The starting design is an 81-residue minibinder that lays two helices across the strands and neighbouring loops of its target, a Micrococcaceae protein annotated as "Sporulation and spore germination" (possibly a single domain of it).

Target sequence: MTAYYVLLDDGGSNGVRFGCNDSLVGMDSAAPDSDPLPAAIGALLQGTGGAGMPGPGAGPAREMYNALADSGLKFLSGSFDGTTVTVYLAGALSLGGVCDIPRVEAQLTQTAVAAVGAIRAEIYVNGQPLKEALRQD

Starting binder sequence: SNYNFRVKLTKSQMDFILKTLAFIYRKHGGRITKDEFLRMFLILADYAISQAKKAGKGDEEEDRIEYTPDEAYEAFLKEIQ

Backbone model:
């Protein structure tokens, strides 16, 4: 399974640039014995920043960033209809700044999509769409 | 049921939890078991109580109602009628 993290302000060096000049990086781990969706999302929500972990590629200098690390989100439920993966979360969002908005969205979306092979993701926090939850801080 | 608890919640906290879980229930085509409901109920209750403590309201016990697992589930069944 793969959880997705951020390489901060690297000019998109690990692929497609997004948000505040960042890139998205996947970290592989052992396949879970059970449903990959709650396992992959749960790994992301357990909240360790990438401190001390080398990023992918040759250089040791860039640590991975997790915009979800200071949030208290927990996995409630998820489903996959063959096209769209839907994820329901509960808890507090805590953002370090406006740049964390696209980071949270990209990390959650790509982690969910990769876990089940979806085309798109729909994410809810406390019963609200993720986009709306992020606008409320 | 694997759950045994007594949780004190205000009317507004309980309403938030029930509406959120009813929304999830409808999205799952009405296929949430009692144990799945109770697991999610406790997660949302913990969140709601935590938010009240951050706002400085965590010690106001006079306006709370205590819920057991069966009482919480019965309230949920009424919500999704």
């Amino acid at each position: 399974m793969t959880a997705y993290y951020v390489l901060l302000d690297d000019g998109g060096s690990n692929g497609v640039r997004f948000g505040c000049n960042d890139s998205l990086v996947g970290m592989d781990s052992a396949a879970p014995d059970s449903d990959p969706l709650p396992a992959a999302i749960g790994a992301l929500l357990q909240g360790t920043g990438g401190a001390g972990m080398p990023g992918p590629g040759a250089g040791p200098a860039r640590e991975m960033y997790n915009a979800l690390a200071d949030s208290g989100l927990k996995f409630l439920s998820g489903s996959f209809d063959g096209t769209t993966v839907t994820v329901y979360l509960a808890g507090a969002l805590s953002l370090g700044g406006v740049c964390d908005i696209p980071r949270v969205e990209a990390q959650l979306t790509q982690t969910a999509v990769a876990a089940v092979g979806a085309i798109r993701a729909e994410i809810y926090v406390n019963g609200q769409p993720l986009k709306e939850a992020l606008r409320q801080d | 049921s694997n759950y045994n608890f007594r949780v004190k919640l205000t009317k507004s906290q309980m309403d938030f939890i029930l509406k959120t879980l009813a929304f999830i229930y409808r999205k799952h085509g009405g296929r949430i078991t009692k144990d799945e409901f109770l697991r999610m109920f406790l997660i949302l209750a913990d969140y709601a109580i935590s938010q009240a403590k951050k706002a400085g309201k965590g010690d106001e016990e006079e306006d709370r109602i205590e819920y057991t697992p069966d009482e919480a589930y019965e309230a949920f069944l009424k919500e999704i009628q």

Every structure and outcome here is computed, and none has been tested in the laboratory.

On the binder's first helix, F23, I24 and K27 gather around target Y88, while H28 hydrogen-bonds to target S77 and F16 rests on target N126. On the second helix, M40, I43 and L44 surround target L76, R39 hydrogen-bonds to the backbone of target F75 and L76, and Y47 reaches the target's loops.

Could M40->A, which shortens a binder methionine lying against target L76, boost binding? No, it is predicted to reduce binding. The alanine only grazes L76, so the longer side chain probably supplies useful hydrophobic cover. The starting design remains the incumbent, the best so far.

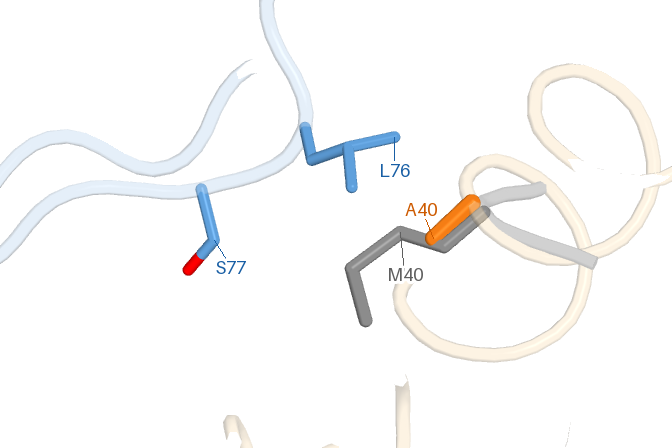
M40->A beside target L76 and S77, with the old side chain in gray, the new one in orange and target residues in blue. Each close-up shows one of several predicted models, with close polar atoms joined by dashes; the text counts only contacts that most of the models share.

Binder F23 sits against target Y88 and Y124. Does F23->Y make the binder stickier? No, it is predicted to be less sticky. The tyrosine keeps Y88 but loses Y124, perhaps because making room for its hydroxyl shifts the ring.

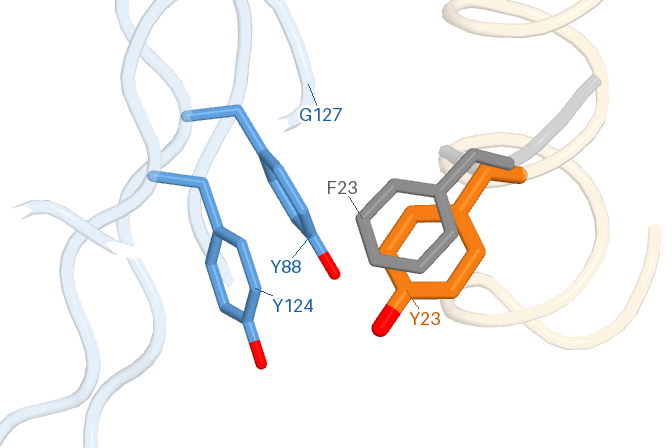
F23->Y with target Y88, Y124 and G127.

Binder F16 leans on target N126. Is it true that the F16->L variant and the incumbent bind about equally? It is false; the variant is predicted to bind worse. Leucine finds no lasting contact with the target, which suggests that it lacks the reach or the flat face of the ring.

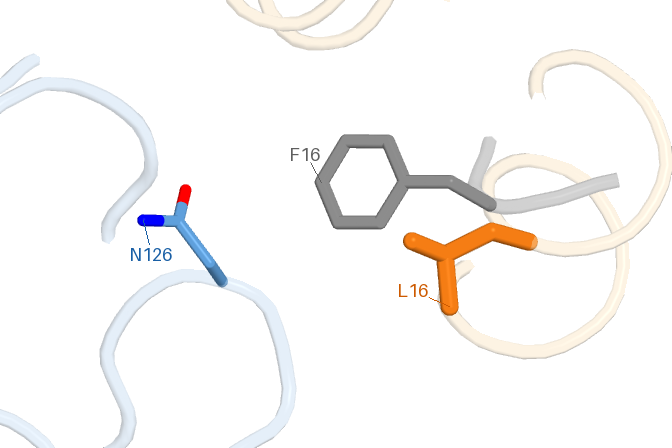
F16->L next to target N126.

If we make F16->Y, adding a hydroxyl to that same ring on target N126, do we lose affinity? Yes, predicted affinity falls. Tyrosine only brushes N126. An aromatic ring alone is apparently not enough, and the polar tip may favor a different placement.

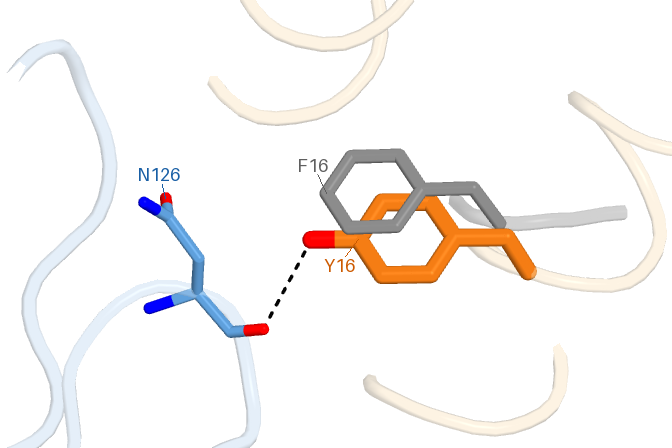
F16->Y next to target N126.

Binder T20 lightly touches target N126 and G127, and binder K27 lies along target Y88. Does T20->H + K27->W raise, lower or preserve binding? It lowers predicted binding sharply. The variant has no reliable placement on the target, so there are no new contacts to read. A bulky tryptophan may not fit where a flexible lysine does, but this step alone cannot separate the two substitutions.

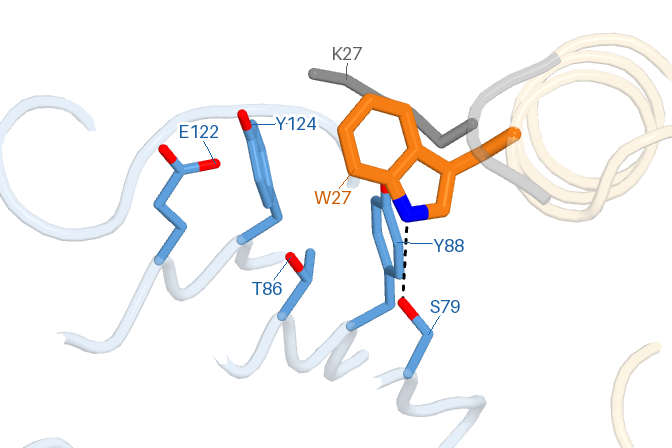
K27->W among target S79, T86, Y88, E122 and Y124.

Could M40->F, putting a ring in place of the methionine on target L76, strengthen binding? No, binding is expected to weaken. Phenylalanine keeps L76 and adds target S77, so the contacts do not explain the loss. Since alanine also does worse, the site may prefer methionine's combination of length and flexibility.

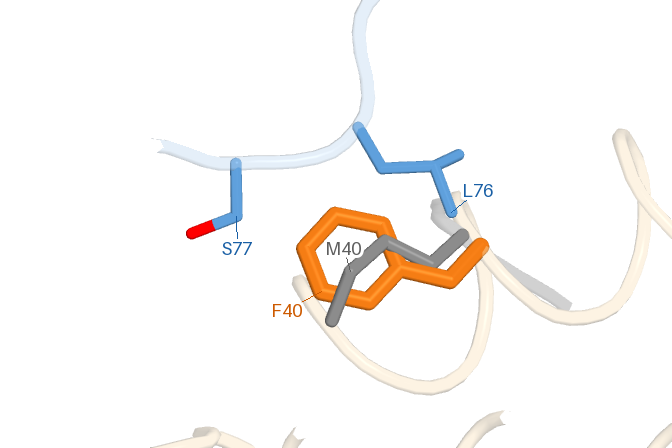
M40->F beside target L76 and S77.

Binder Y47 covers target G91, A92 and N126, and hydrogen-bonds to the last of these. Does Y47->V make the binder stickier? Yes, it is predicted to be stickier, and the variant becomes the incumbent. Valine settles on target A90 and G91. Elsewhere, binder T20 now presses on target N126, binder F23 reaches target G127, and binder K27 hydrogen-bonds to target Y124, although binder R39 loses its bond to the backbone of target F75. The smaller side chain may let the first helix sit closer, outweighing the lost hydrogen bonds.

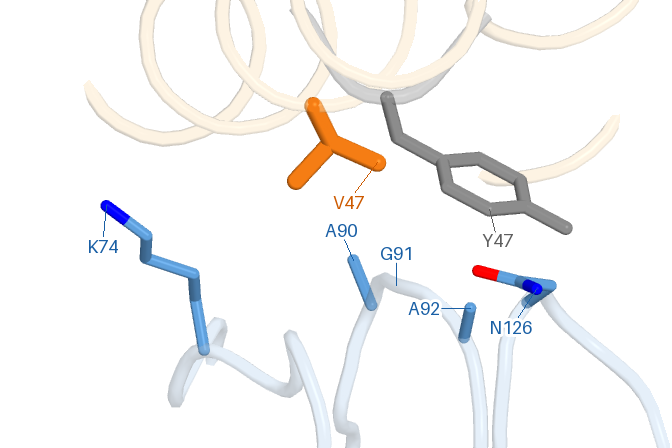
Y47->V with target K74, A90, G91, A92 and N126.

Binder I43 nestles against target K74 and L76. Is it true that I43->Y leaves binding about equal to that of the new incumbent? It is false; the variant is expected to bind far worse. No dependable bound arrangement emerges. A large, polar-tipped ring probably cannot fit the space that isoleucine fills.

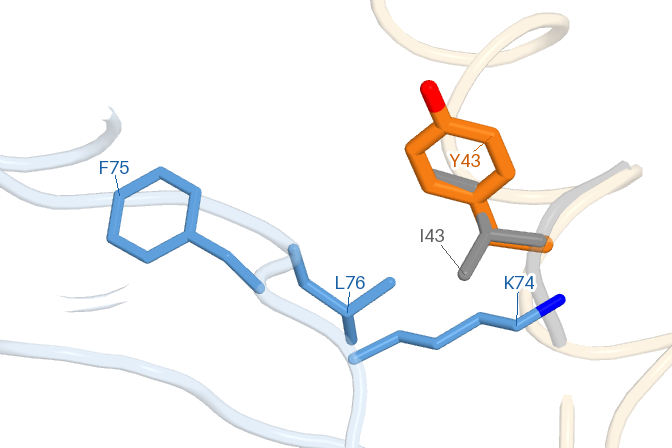
I43->Y near target K74, F75 and L76.

If we make F16->V, replacing the ring that still rests on target N126, do we lose affinity? Yes, computed affinity falls steeply. Valine holds no stable contact, binder T20 slips off target N126, and binder K27 stops packing against target Y124. A hydrogen bond gained between binder H28 and target S77 does not compensate. Together with the leucine and tyrosine results, this suggests that phenylalanine's particular shape helps seat the first helix.

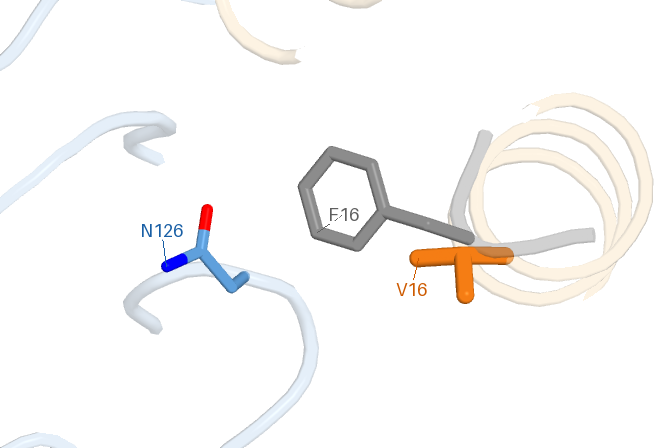
F16->V next to target N126.

In the incumbent, binder K27 lies against target Y88 and Y124, hydrogen-bonds to the latter and forms a salt bridge with target E122. Does K27->P raise, lower or preserve binding? It lowers modelled binding greatly. Proline retains only a glancing touch on Y88, and binder H28 loses its packing on that ring too. Removing the charge and the long side chain is probably costly, and proline, which has no backbone NH, may also distort the helix.

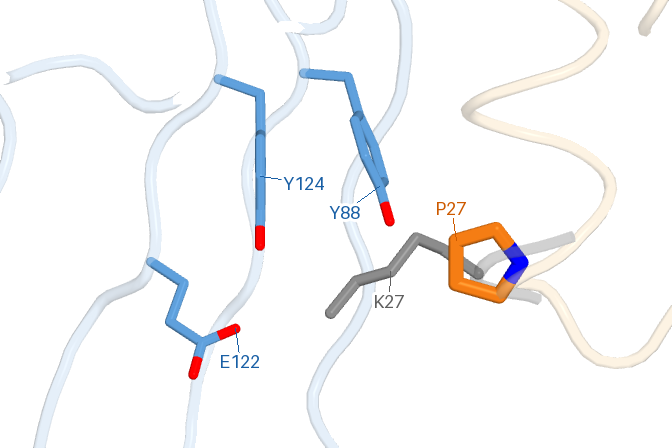
K27->P with target Y88, E122 and Y124.

Binder I32 sits in a loop with no persistent target contact, while binder L44 meets target L76 and A90. Could I32->M + L44->A boost binding? Yes, predicted binding improves, and both substitutions join V47 in the incumbent. M32 still has no regular partner on the target, and A44 just skims L76. Binder V47 loses its packing on target A90 and G91, and binder D46 loses a salt bridge to target K74. These losses do not account for the gain. Less crowding at position 44 or a better-settled loop might, but neither substitution can take the credit alone.

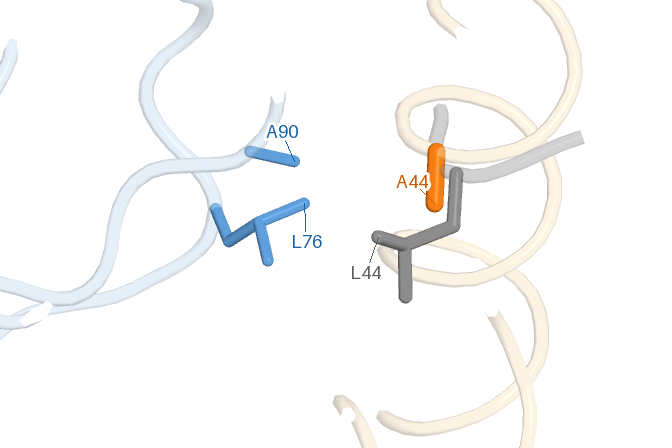
L44->A beside target L76 and A90.

Binder F23 now touches target Y88, Y124 and G127. Does F23->Y make this version of the binder stickier? No, it is predicted to be much less sticky, and where it would sit becomes uncertain. Tyrosine does worse in both settings, which suggests that this patch has no good place for the extra hydroxyl.

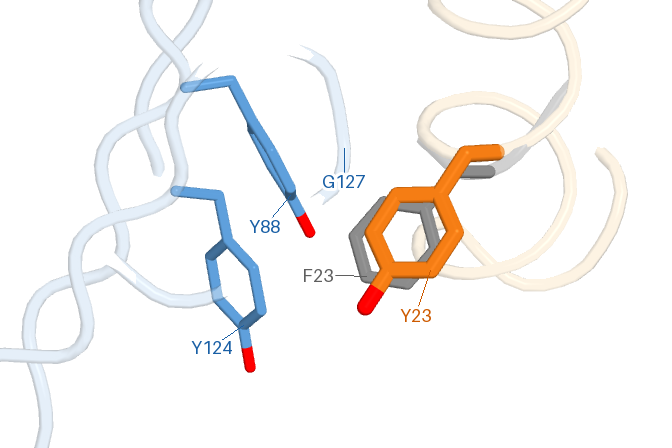
F23->Y among target Y88, Y124 and G127.

Binder T20 rests against target N126. Is it true that a variant with T20->H alone binds about as well as the incumbent? It is true; their predicted binding is about equal, and T20 stays. Histidine touches target A90 and N126 and hydrogen-bonds to the backbone of target G127, gains that may be offset by the cost of burying a polar ring. This points toward K27->W as the trouble in the earlier pair, though the rest of the binder has changed since that step.

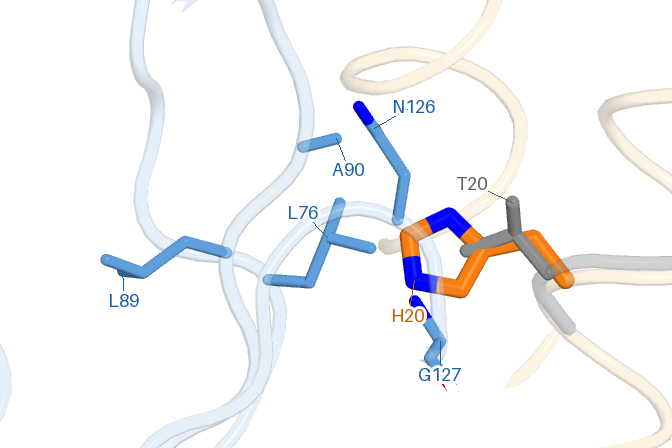
T20->H with target L76, L89, A90, N126 and G127.

If we make A44->V, enlarging a binder residue that hardly reaches target L76, do we lose affinity? No, predicted affinity is roughly kept, and the incumbent retains A44. Valine meets target L76 and A90, binder I24 gains contact with target L76, and binder V47 returns to target A90 and G91. There seems to be room for a small hydrophobic side chain here, but the added contact brings no clear benefit.

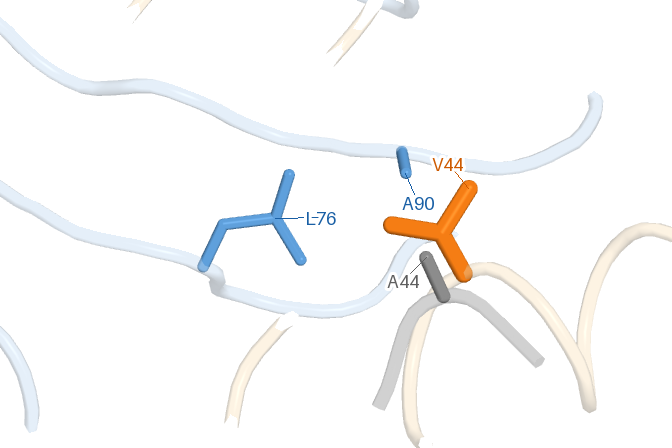
A44->V beside target L76 and A90.

Does A44->R, at that same alanine on the edge of target L76, raise, lower or preserve binding? It lowers expected binding by a wide margin, leaving no trustworthy model of the complex. The likely reason is that a long, charged side chain suits neither the limited space nor the nonpolar surface of target L76 and A90.

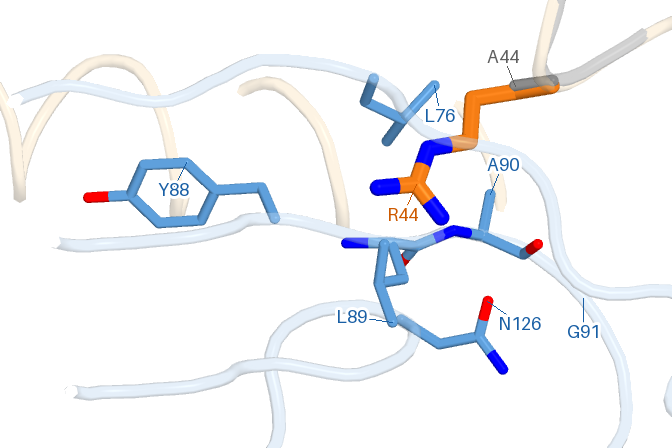
A44->R laid onto the earlier design's pose, with target L76, Y88, L89, A90, G91 and N126.

Binder H28 now lies against target Y88 and hydrogen-bonds to it. Could H28->E strengthen binding? Yes, it is predicted to do so, and the variant becomes the incumbent. Glutamate keeps both interactions with Y88 and adds a hydrogen bond to target S79, while binder I24 gains contact with target L76. A carboxylate can accept hydrogen bonds from two hydroxyls at once, which plausibly secures this end of the helix.

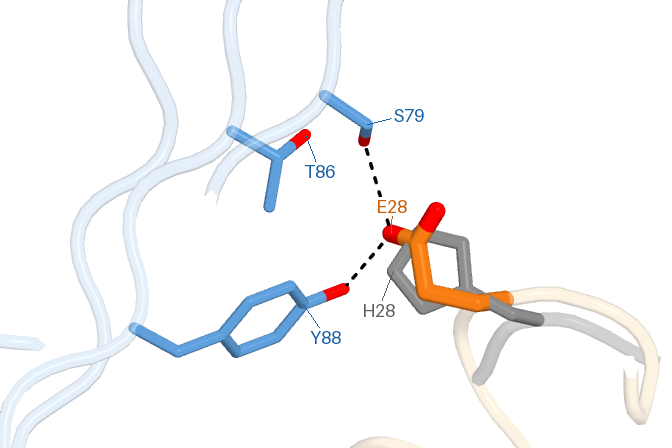
H28->E with target S79, T86 and Y88.

The best design overall is this last incumbent, which carries H28->E + I32->M + L44->A + Y47->V. It is predicted to bind far better than the starting design, and its interface is modelled with confidence.

Final binder sequence: SNYNFRVKLTKSQMDFILKTLAFIYRKEGGRMTKDEFLRMFLIAADVAISQAKKAGKGDEEEDRIEYTPDEAYEAFLKEIQ

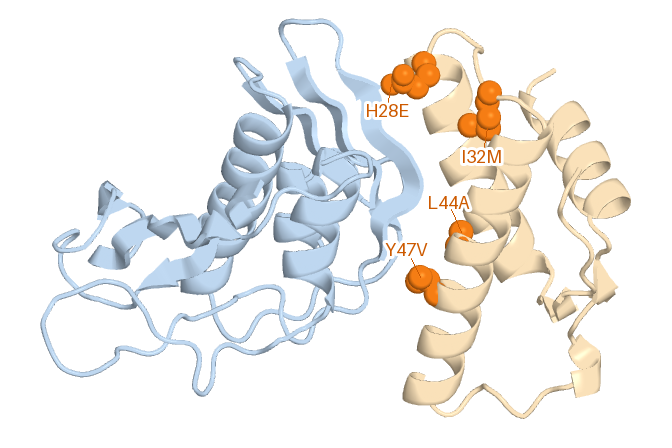
The whole final complex, with the target in pale blue, the binder in pale orange and the side chains that differ from the start as orange spheres.

What, then, does this target want from a binder? On the first helix, the predictions favor phenylalanine at position 16, against target N126, and at position 23, against target Y88, Y124 and G127. They favor lysine at 27, whose chain lies along both tyrosines while its charge pairs with target E122, and glutamate at 28, which links the hydroxyls of target S79 and Y88. Binder I24 spans target L76 and Y88, though no step varies it, and position 20 takes threonine or histidine about equally.

On the second helix, the predictions favor methionine at 40 and isoleucine at 43 around target L76, whose backbone is held by the untested binder R39. Compact side chains suit the positions beside them, with alanine or valine at 44 and valine over tyrosine at 47. The contribution of binder M32 is unresolved.

The predictions disfavor tyrosine at binder positions 16, 23 and 43, leucine or valine at 16, alanine or phenylalanine at 40, arginine at 44, and proline and probably tryptophan at 27. Overall, they favor side chains that let both helices sit comfortably, and do not reliably reward extra contacts.